The site on this target, a nuclear transport factor 2 family protein from Mycobacterium sp. URHB0044, poses a problem of mixed chemistry. Alanines, leucines and other nonpolar residues lie among arginines and acidic side chains, so a partner has to cover greasy surface while leaving the charged groups either paired or in water. Our candidate is an 82-residue minibinder that approaches with a sheet and its connecting loops. The structures and outcomes here are all a structural model's predictions, plausible but never measured.

Target sequence: MTAGQNTVDAAAWVREHYATGTDALSVEGFVRDLADDVRMVSPAGELSGLAAVRASARALFSVLSALRHEIHTVATPSPSTIVVDATVTYWFLSGHQTSLPAVTTFQMRDGQVAIIHLDMDMTALRPAT

Starting binder: PRQKEAKVDGFRFILKFSPRMGVGMLFIFDDDDEDPDADAVFDYMGLGVDDLDEFLDEVREELESLPESVREAFEEFVERIR

Modelled complex:
């Protein structure tokens, strides 16, 4: 059974992925289901390979006190594609807090995530002075 | 946004810098970046910085605790991306 087989399984996988990874500020939880050659694509650019994606998560989580996804919809436009519409709230160690809409697409391959596309306006992550 | 990767003196550098977003990231790996389980020798995210040289100065400060070989490779990387 893979995370992208149907919408019910995909929604359960997404909830677990966030709960054990990003929303727990757990680098190992975030990377657990990612392929060794995962690509992470965002408006800030692309990272290639599990080691680089792990480093990115570690760097981000190191400046946060908390992170939370509020999932609005999970869609499966194909057996290998999961699209998540969510509001993401970031609590920074600086005391800054921001919430922003995000659309995340997971491309699955052999039960692992091969590509993460993150669509969000990342200027909202800029801390207040 | 500026994104640069380079191999310098046995290290692999990854720079992502977005002045519009005020965010910079720099990662350093030993040159064997084919290991998916490799931890970065160094990872850093700078917030509220919109000048590349200022970001690189922040990185330089954070690198003071690392071996001279890493610091020297960083300075060569900086020269390459100018």

Each variant is made from, and compared with, the best design so far, which I call the baseline. Changes are always in the binder.

## Variant 1: position 71

With R to Q at position 71, the predicted complex seems just as tightly bound. This residue sits in the binder's second helix, and neither side chain makes steady contact with the target, which probably explains the indifference. We keep the starting design as the baseline.

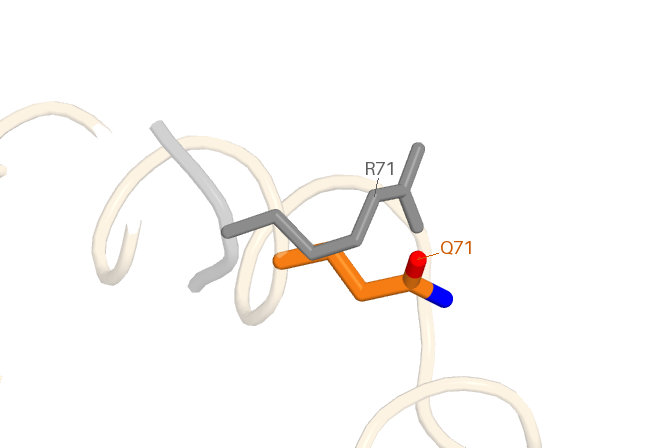
R to Q at binder position 71, with no target residue near enough to draw; in these close-ups the old side chain is gray, the new one orange and the target blue. Throughout, dashed lines are the polar contacts of just the one model drawn; the description keeps to bonds found in a majority of the models.

## Variant 2: position 20

Predicted binding with R to E at position 20 holds. This loop residue hydrogen-bonds to target R126 through its backbone, which glutamate does as well as arginine, so the side chain's charge seems to matter little. Binder M21 slips off target T123 at no evident net cost. The baseline stays.

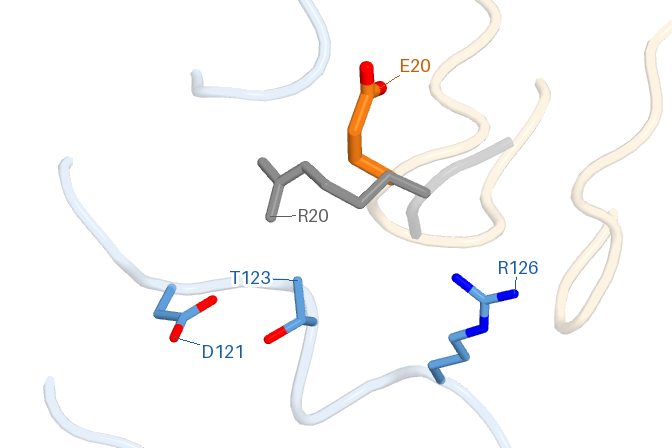
R to E at binder position 20, beside target D121, T123 and R126.

## Variant 3: position 4

The K to H change at position 4 is predicted to help binding greatly. Yet neither residue, on the first strand, steadily touches the target. A hydrogen bond does appear elsewhere, from the backbone of binder A38 to target R54, so the effect may be indirect, but the contacts don't account for its size. H4 enters the baseline.

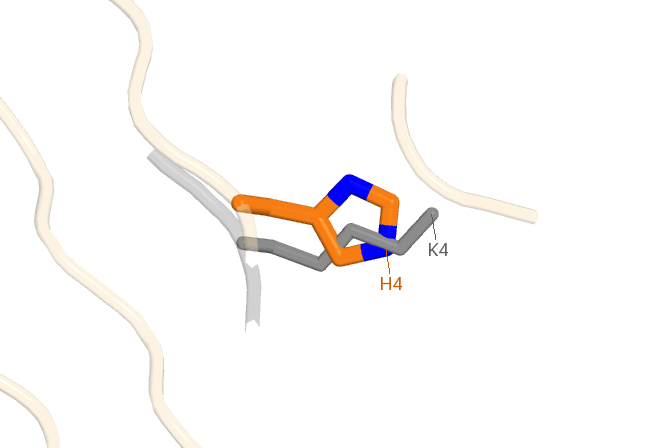
K to H at binder position 4, with no target residue close enough to show.

## Variant 4: positions 14, 27 and 36

With I to L at position 14, F to L at 27 and P to D at 36, the modelled complex seems far more loosely bound. Position 14, on the second strand, is marginal with either residue. On the third strand, F27 lies against target L47, A55 and S56, whereas leucine meets A52 and A55.

The loop loses more. Binder P36 rests on target D36 and L50 and hydrogen-bonds to R54 through its backbone, while the aspartate only grazes target A51. The bond from binder A38 to target R54 goes too, as does that from binder K16 to target E46, despite some new packing elsewhere. I suspect the loss of proline's rigidity, though three changes share the result. None is kept.

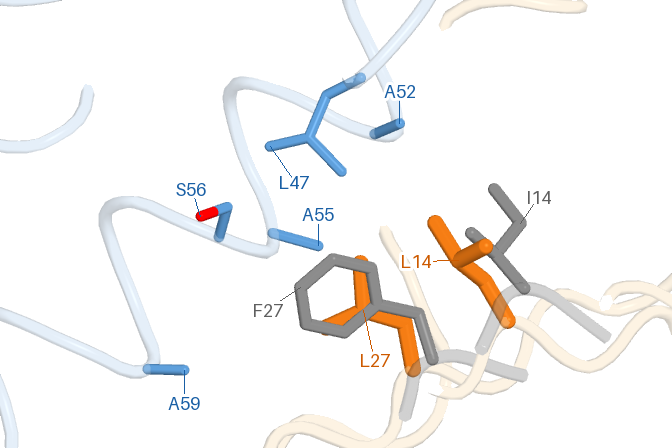
F to L at binder position 27 and I to L at 14, with target L47, A52, A55, S56 and A59.

## Variant 5: positions 27, 45 and 47

Binding with F to Q at position 27, M to E at 45 and L to I at 47 is predicted to worsen sharply, and the binder has no reliable placement. In the baseline all three make nonpolar contacts: F27 as above and, on the fourth strand, M45 with target A59 and L60, and binder L47 with target F92 and P127. Burying an amide and a carboxylate on such a surface would cost them their water, a likely reason, though we can't apportion it. The baseline stands.

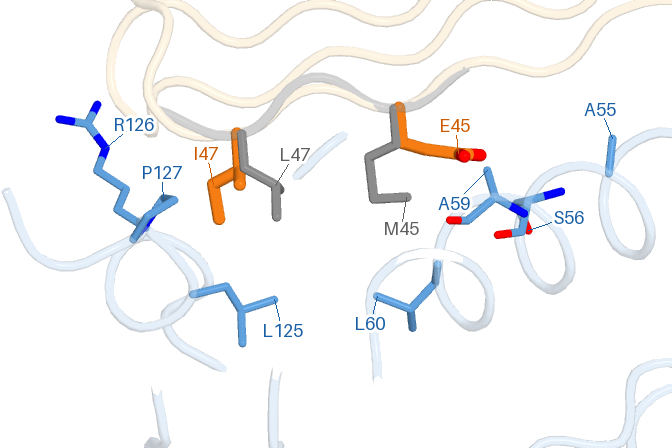
L to I at binder position 47 and M to E at 45, laid onto the earlier pose near target A59, L60, L125 and P127.

## Variant 6: positions 19 and 29

Together, P to L at position 19 and F to H at 29 hurt predicted binding badly, leaving the binding mode uncertain. Binder P19 only brushes target R126, but it may help shape its loop. F29, on the third strand, covers target A51, whose methyl group offers nothing to histidine's polar nitrogens. Either change could be responsible, and both are dropped.

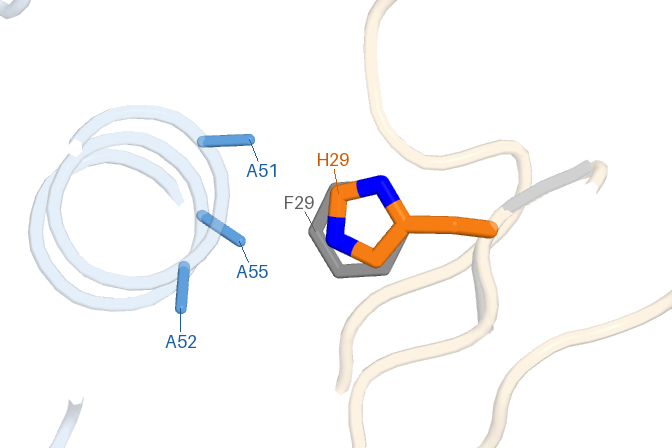
F to H at binder position 29, laid onto the earlier pose by target A51, A52 and A55.

## Variant 7: positions 29 and 47

With F to L at position 29 and L to M at 47, the complex is predicted to be much more loosely bound. No dependable pose emerges, so we know only what was there before: F29 on target A51, and binder L47 on target F92 and P127. Both replacements are nonpolar, which suggests that shape matters as well as greasiness at one position or both. We keep the baseline.

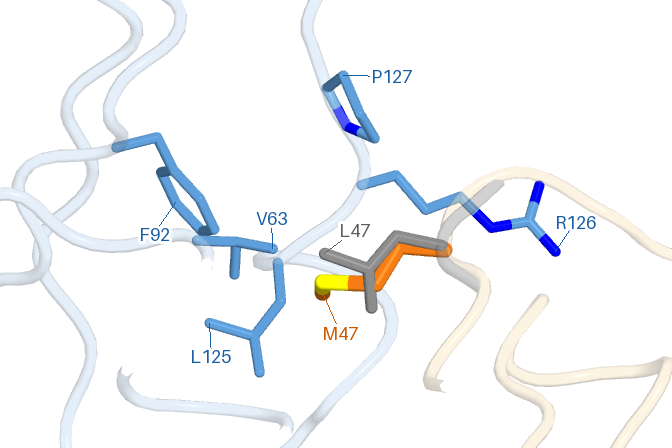
L to M at binder position 47, laid onto the earlier pose among target V63, F92, L125 and P127.

## Variant 8: positions 20, 36 and 37

Modelled binding with R to A at position 20, P to M at 36 and D to N at 37 worsens. A20 lacks the backbone bond to target R126, and M36 gives up proline's contacts to skim target A51. Neutral N37 cannot keep the salt bridge to target R54, but it compensates, hydrogen-bonding to target D36, packing against L50 and reaching R54 with its backbone. Binder D39 also takes up a salt bridge with that arginine, while binder A38 loses its bond to it. The rearranged loop may simply fit less well. These changes are set aside.

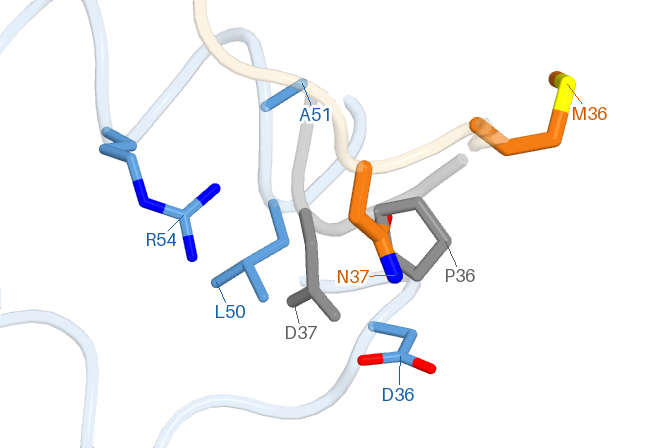
D to N at binder position 37 and P to M at 36, with target D36, L50, A51 and R54.

## Variant 9: position 43

The D to T change at position 43 is expected to hurt binding. From the fourth strand, the aspartate lies against target R58 and A59 and forms a salt bridge with the arginine. Threonine is uncharged and touches only target A55. As this change comes alone, it is good evidence for the value of that charge pair and its packing. D43 stays.

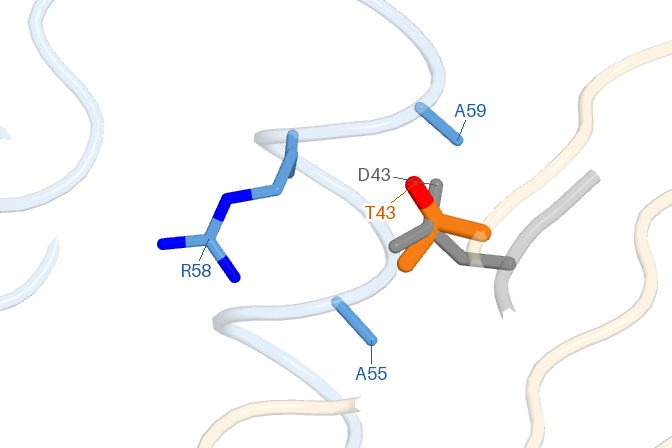
D to T at binder position 43, facing target A55, R58 and A59.

## Variant 10: positions 27 and 47

With F to L at position 27 and L to F at 47, the computed complex seems more tightly bound. Where binder L47 reaches target F92 and P127, phenylalanine adds L60, V63 and L125, apparently filling this hydrophobic patch more fully. L27 shifts to target A52 and A55, as in variant 4, while binder M25 picks up target S56 and binder F29 gains target A52. Binder A38 loses its bond to target R54. The larger ring at 47 is the natural explanation, though it isn't tested alone, and leucine at 27 is evidently acceptable in this company. Both enter the baseline.

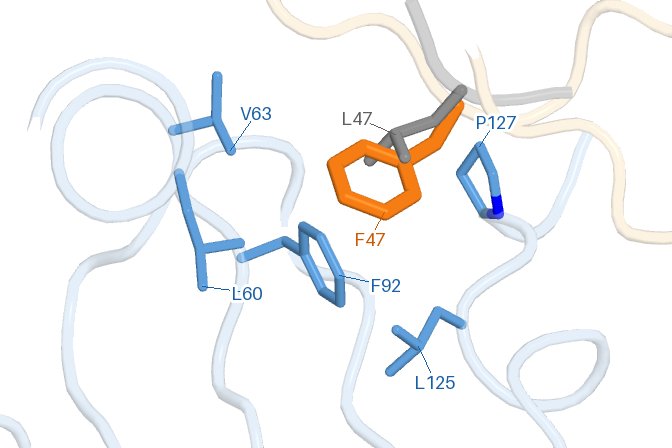
L to F at binder position 47, among target L60, V63, F92, L125 and P127.

## Variant 11: position 45

Predicted binding with M to Q at position 45 worsens greatly, and the binder no longer settles into a trustworthy pose. Methionine lies on target A59 and L60. Glutamine is about as long but ends in an amide, which those side chains cannot hydrogen-bond with. Polarity is therefore the likely problem, and the glutamate here might have sufficed to undo variant 5. M45 stays.

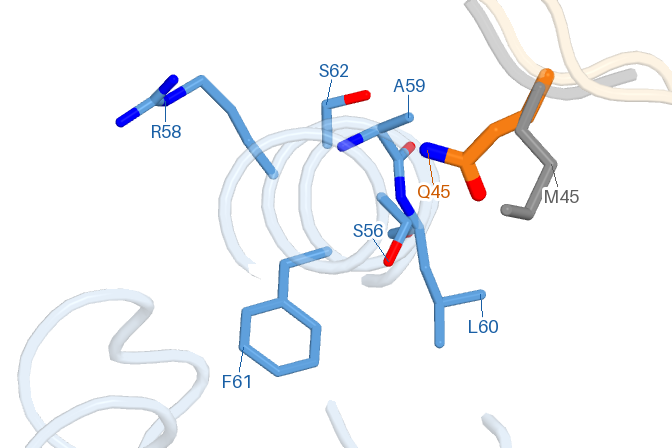
M to Q at binder position 45, laid onto the earlier pose near target S56, R58, A59 and L60.

## Variant 12: positions 16 and 35

Changing K to L at position 16 and D to S at 35 helps predicted binding. On the second strand, lysine packs against target L47 and hydrogen-bonds to the backbone of E46. Leucine gives up that bond but covers both G45 and L47, and a glycine leaves a flat surface that should suit a nonpolar neighbour. Loop position 35 only grazes target A51 either way, and binder M21 trades target T123 for A44. The contacts point to L16, without excluding a benefit from removing the charge at 35. Both are carried forward.

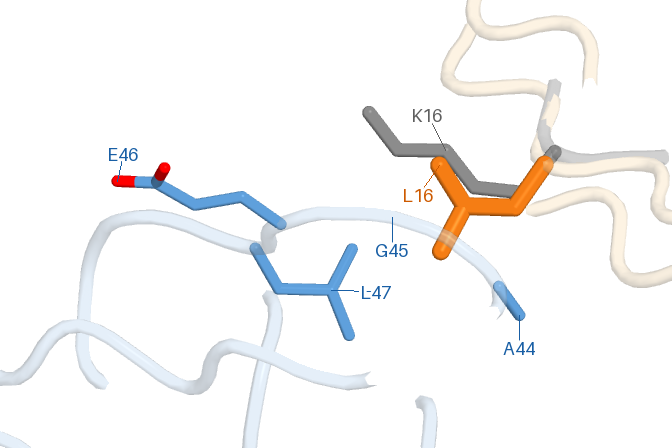
K to L at binder position 16, over target A44, G45, E46 and L47.

## Variant 13: positions 14 and 20

With I to K at position 14 and R to P at 20, the modelled complex seems more loosely bound. Lysine packs on target A52, which isoleucine hardly reaches, and position 20 skims target T123 and R126 with either residue. The contacts don't explain the loss; a charge beside nonpolar surface or a strained loop are both possible. The baseline is unchanged.

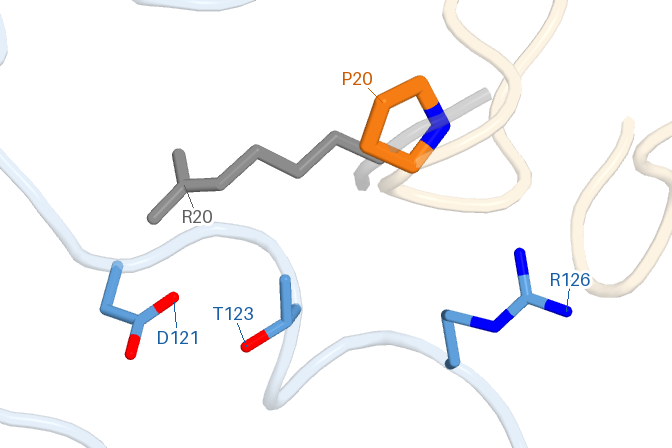
R to P at binder position 20, near target D121, T123 and R126.

## Variant 14: positions 18, 21 and 25

Binding with S to N at position 18, M to Q at 21 and M to I at 25 is predicted to improve. On the second strand, S18 scarcely touches target A44, whereas asparagine hydrogen-bonds to the backbone of target P43. In the loop, Q21 lets go of target A44 but keeps methionine's packing on P43 and M122 and adds a bond to the M122 backbone. Unlike the glutamine at 45, these amides have evident partners.

On the third strand, I25 leaves target L47 and S56 for A44, where binder L16 and V23 join it, V23 also meeting target M122. The gains apparently outweigh the loss of binder F47's contact with target V63, and of the links from binder P19 and D50 to target R126. All three changes enter the baseline, with the credit shared.

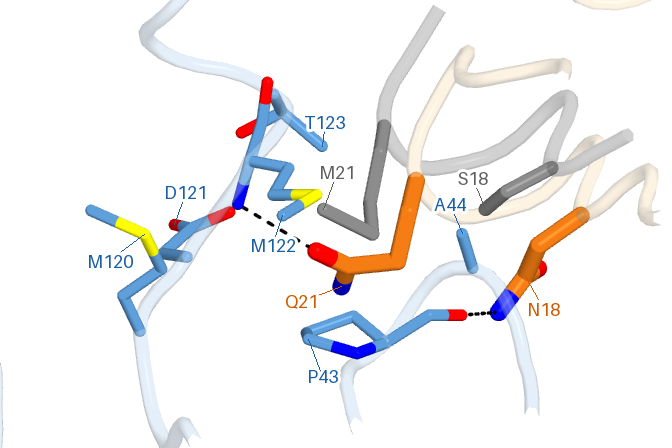
M to Q at binder position 21 and S to N at 18, with target P43, A44, D121 and M122.

## Variant 15: positions 20, 21 and 29

The combination of R to V at position 20, Q to D at 21 and F to R at 29 hurts predicted binding severely. V20 gains a backbone bond to target R126. D21 retains the bond to target M122 and trades P43 for T123, but brings its negative charge close to target D121. R29 keeps target A51 and loses A52, putting a charge where a ring covered both, and binder F47 comes off target P127. Repulsion and poorer nonpolar packing probably both contribute. We keep the baseline.

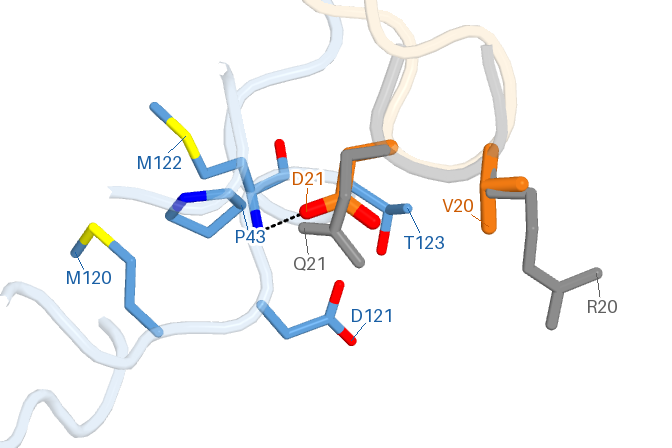
Q to D at binder position 21 and R to V at 20, with target P43, D121, M122 and T123.

## Variant 16: positions 18 and 38

With N to I at position 18 and A to F at 38, the predicted complex seems far more loosely bound, with no convincing pose. Isoleucine's side chain cannot make asparagine's hydrogen bond to target P43. Binder A38 only brushes target A51 and R54, and a phenyl ring might crowd that loop. We can't separate the two, and neither is kept.

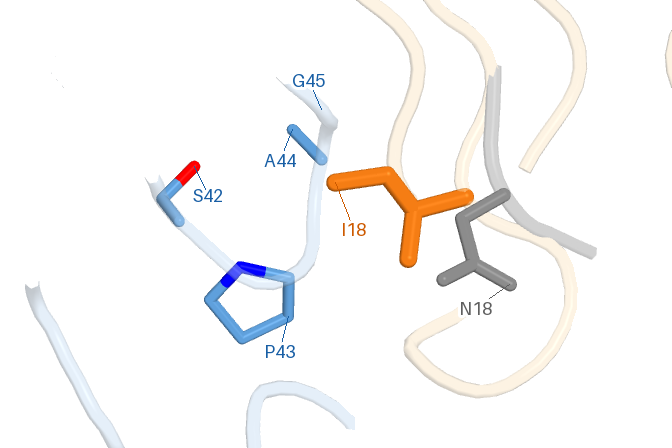
N to I at binder position 18, laid onto the earlier pose beside target S42, P43, A44 and G45.

## What this target wants

The best design is variant 14, predicted with a confident interface and expected to bind far better than the start. It carries H4, L16, N18, Q21, I25, L27, S35 and F47.

Final binder: PRQHEAKVDGFRFILLFNPRQGVGILLIFDDDDESPDADAVFDYMGFGVDDLDEFLDEVREELESLPESVREAFEEFVERIR

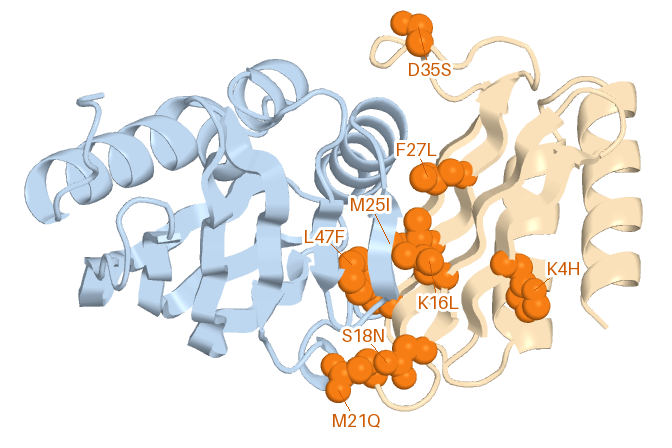
The final complex, with the target pale blue, the binder pale orange and the side chains that differ from the start as orange spheres.

The predictions favor a broad nonpolar face on the binder's sheet. Binder M45 covers target S56, A59 and L60, and binder F47 meets target L60, F92, L125 and P127. Binder L27 and F29 lie over target A51, A52 and A55, while binder L16, V23 and I25 gather around target A44.

Around that face, they favor polar groups with definite partners: amides at binder 18 and 21 for the backbone of target P43 and M122, and aspartates at binder 37 and 43 for target R54 and R58. Binder Q3 also bonds to the backbone of target E46. Proline at binder 36 looks worth keeping, as does histidine at 4, although its benefit is unexplained.

The clearest things to avoid, by these predictions, are a polar side chain at binder 45 and the loss of the aspartate at 43. An acid near target D121 and replacements for binder P36 or F29 also look unfavorable, but that evidence comes only from variants with several changes.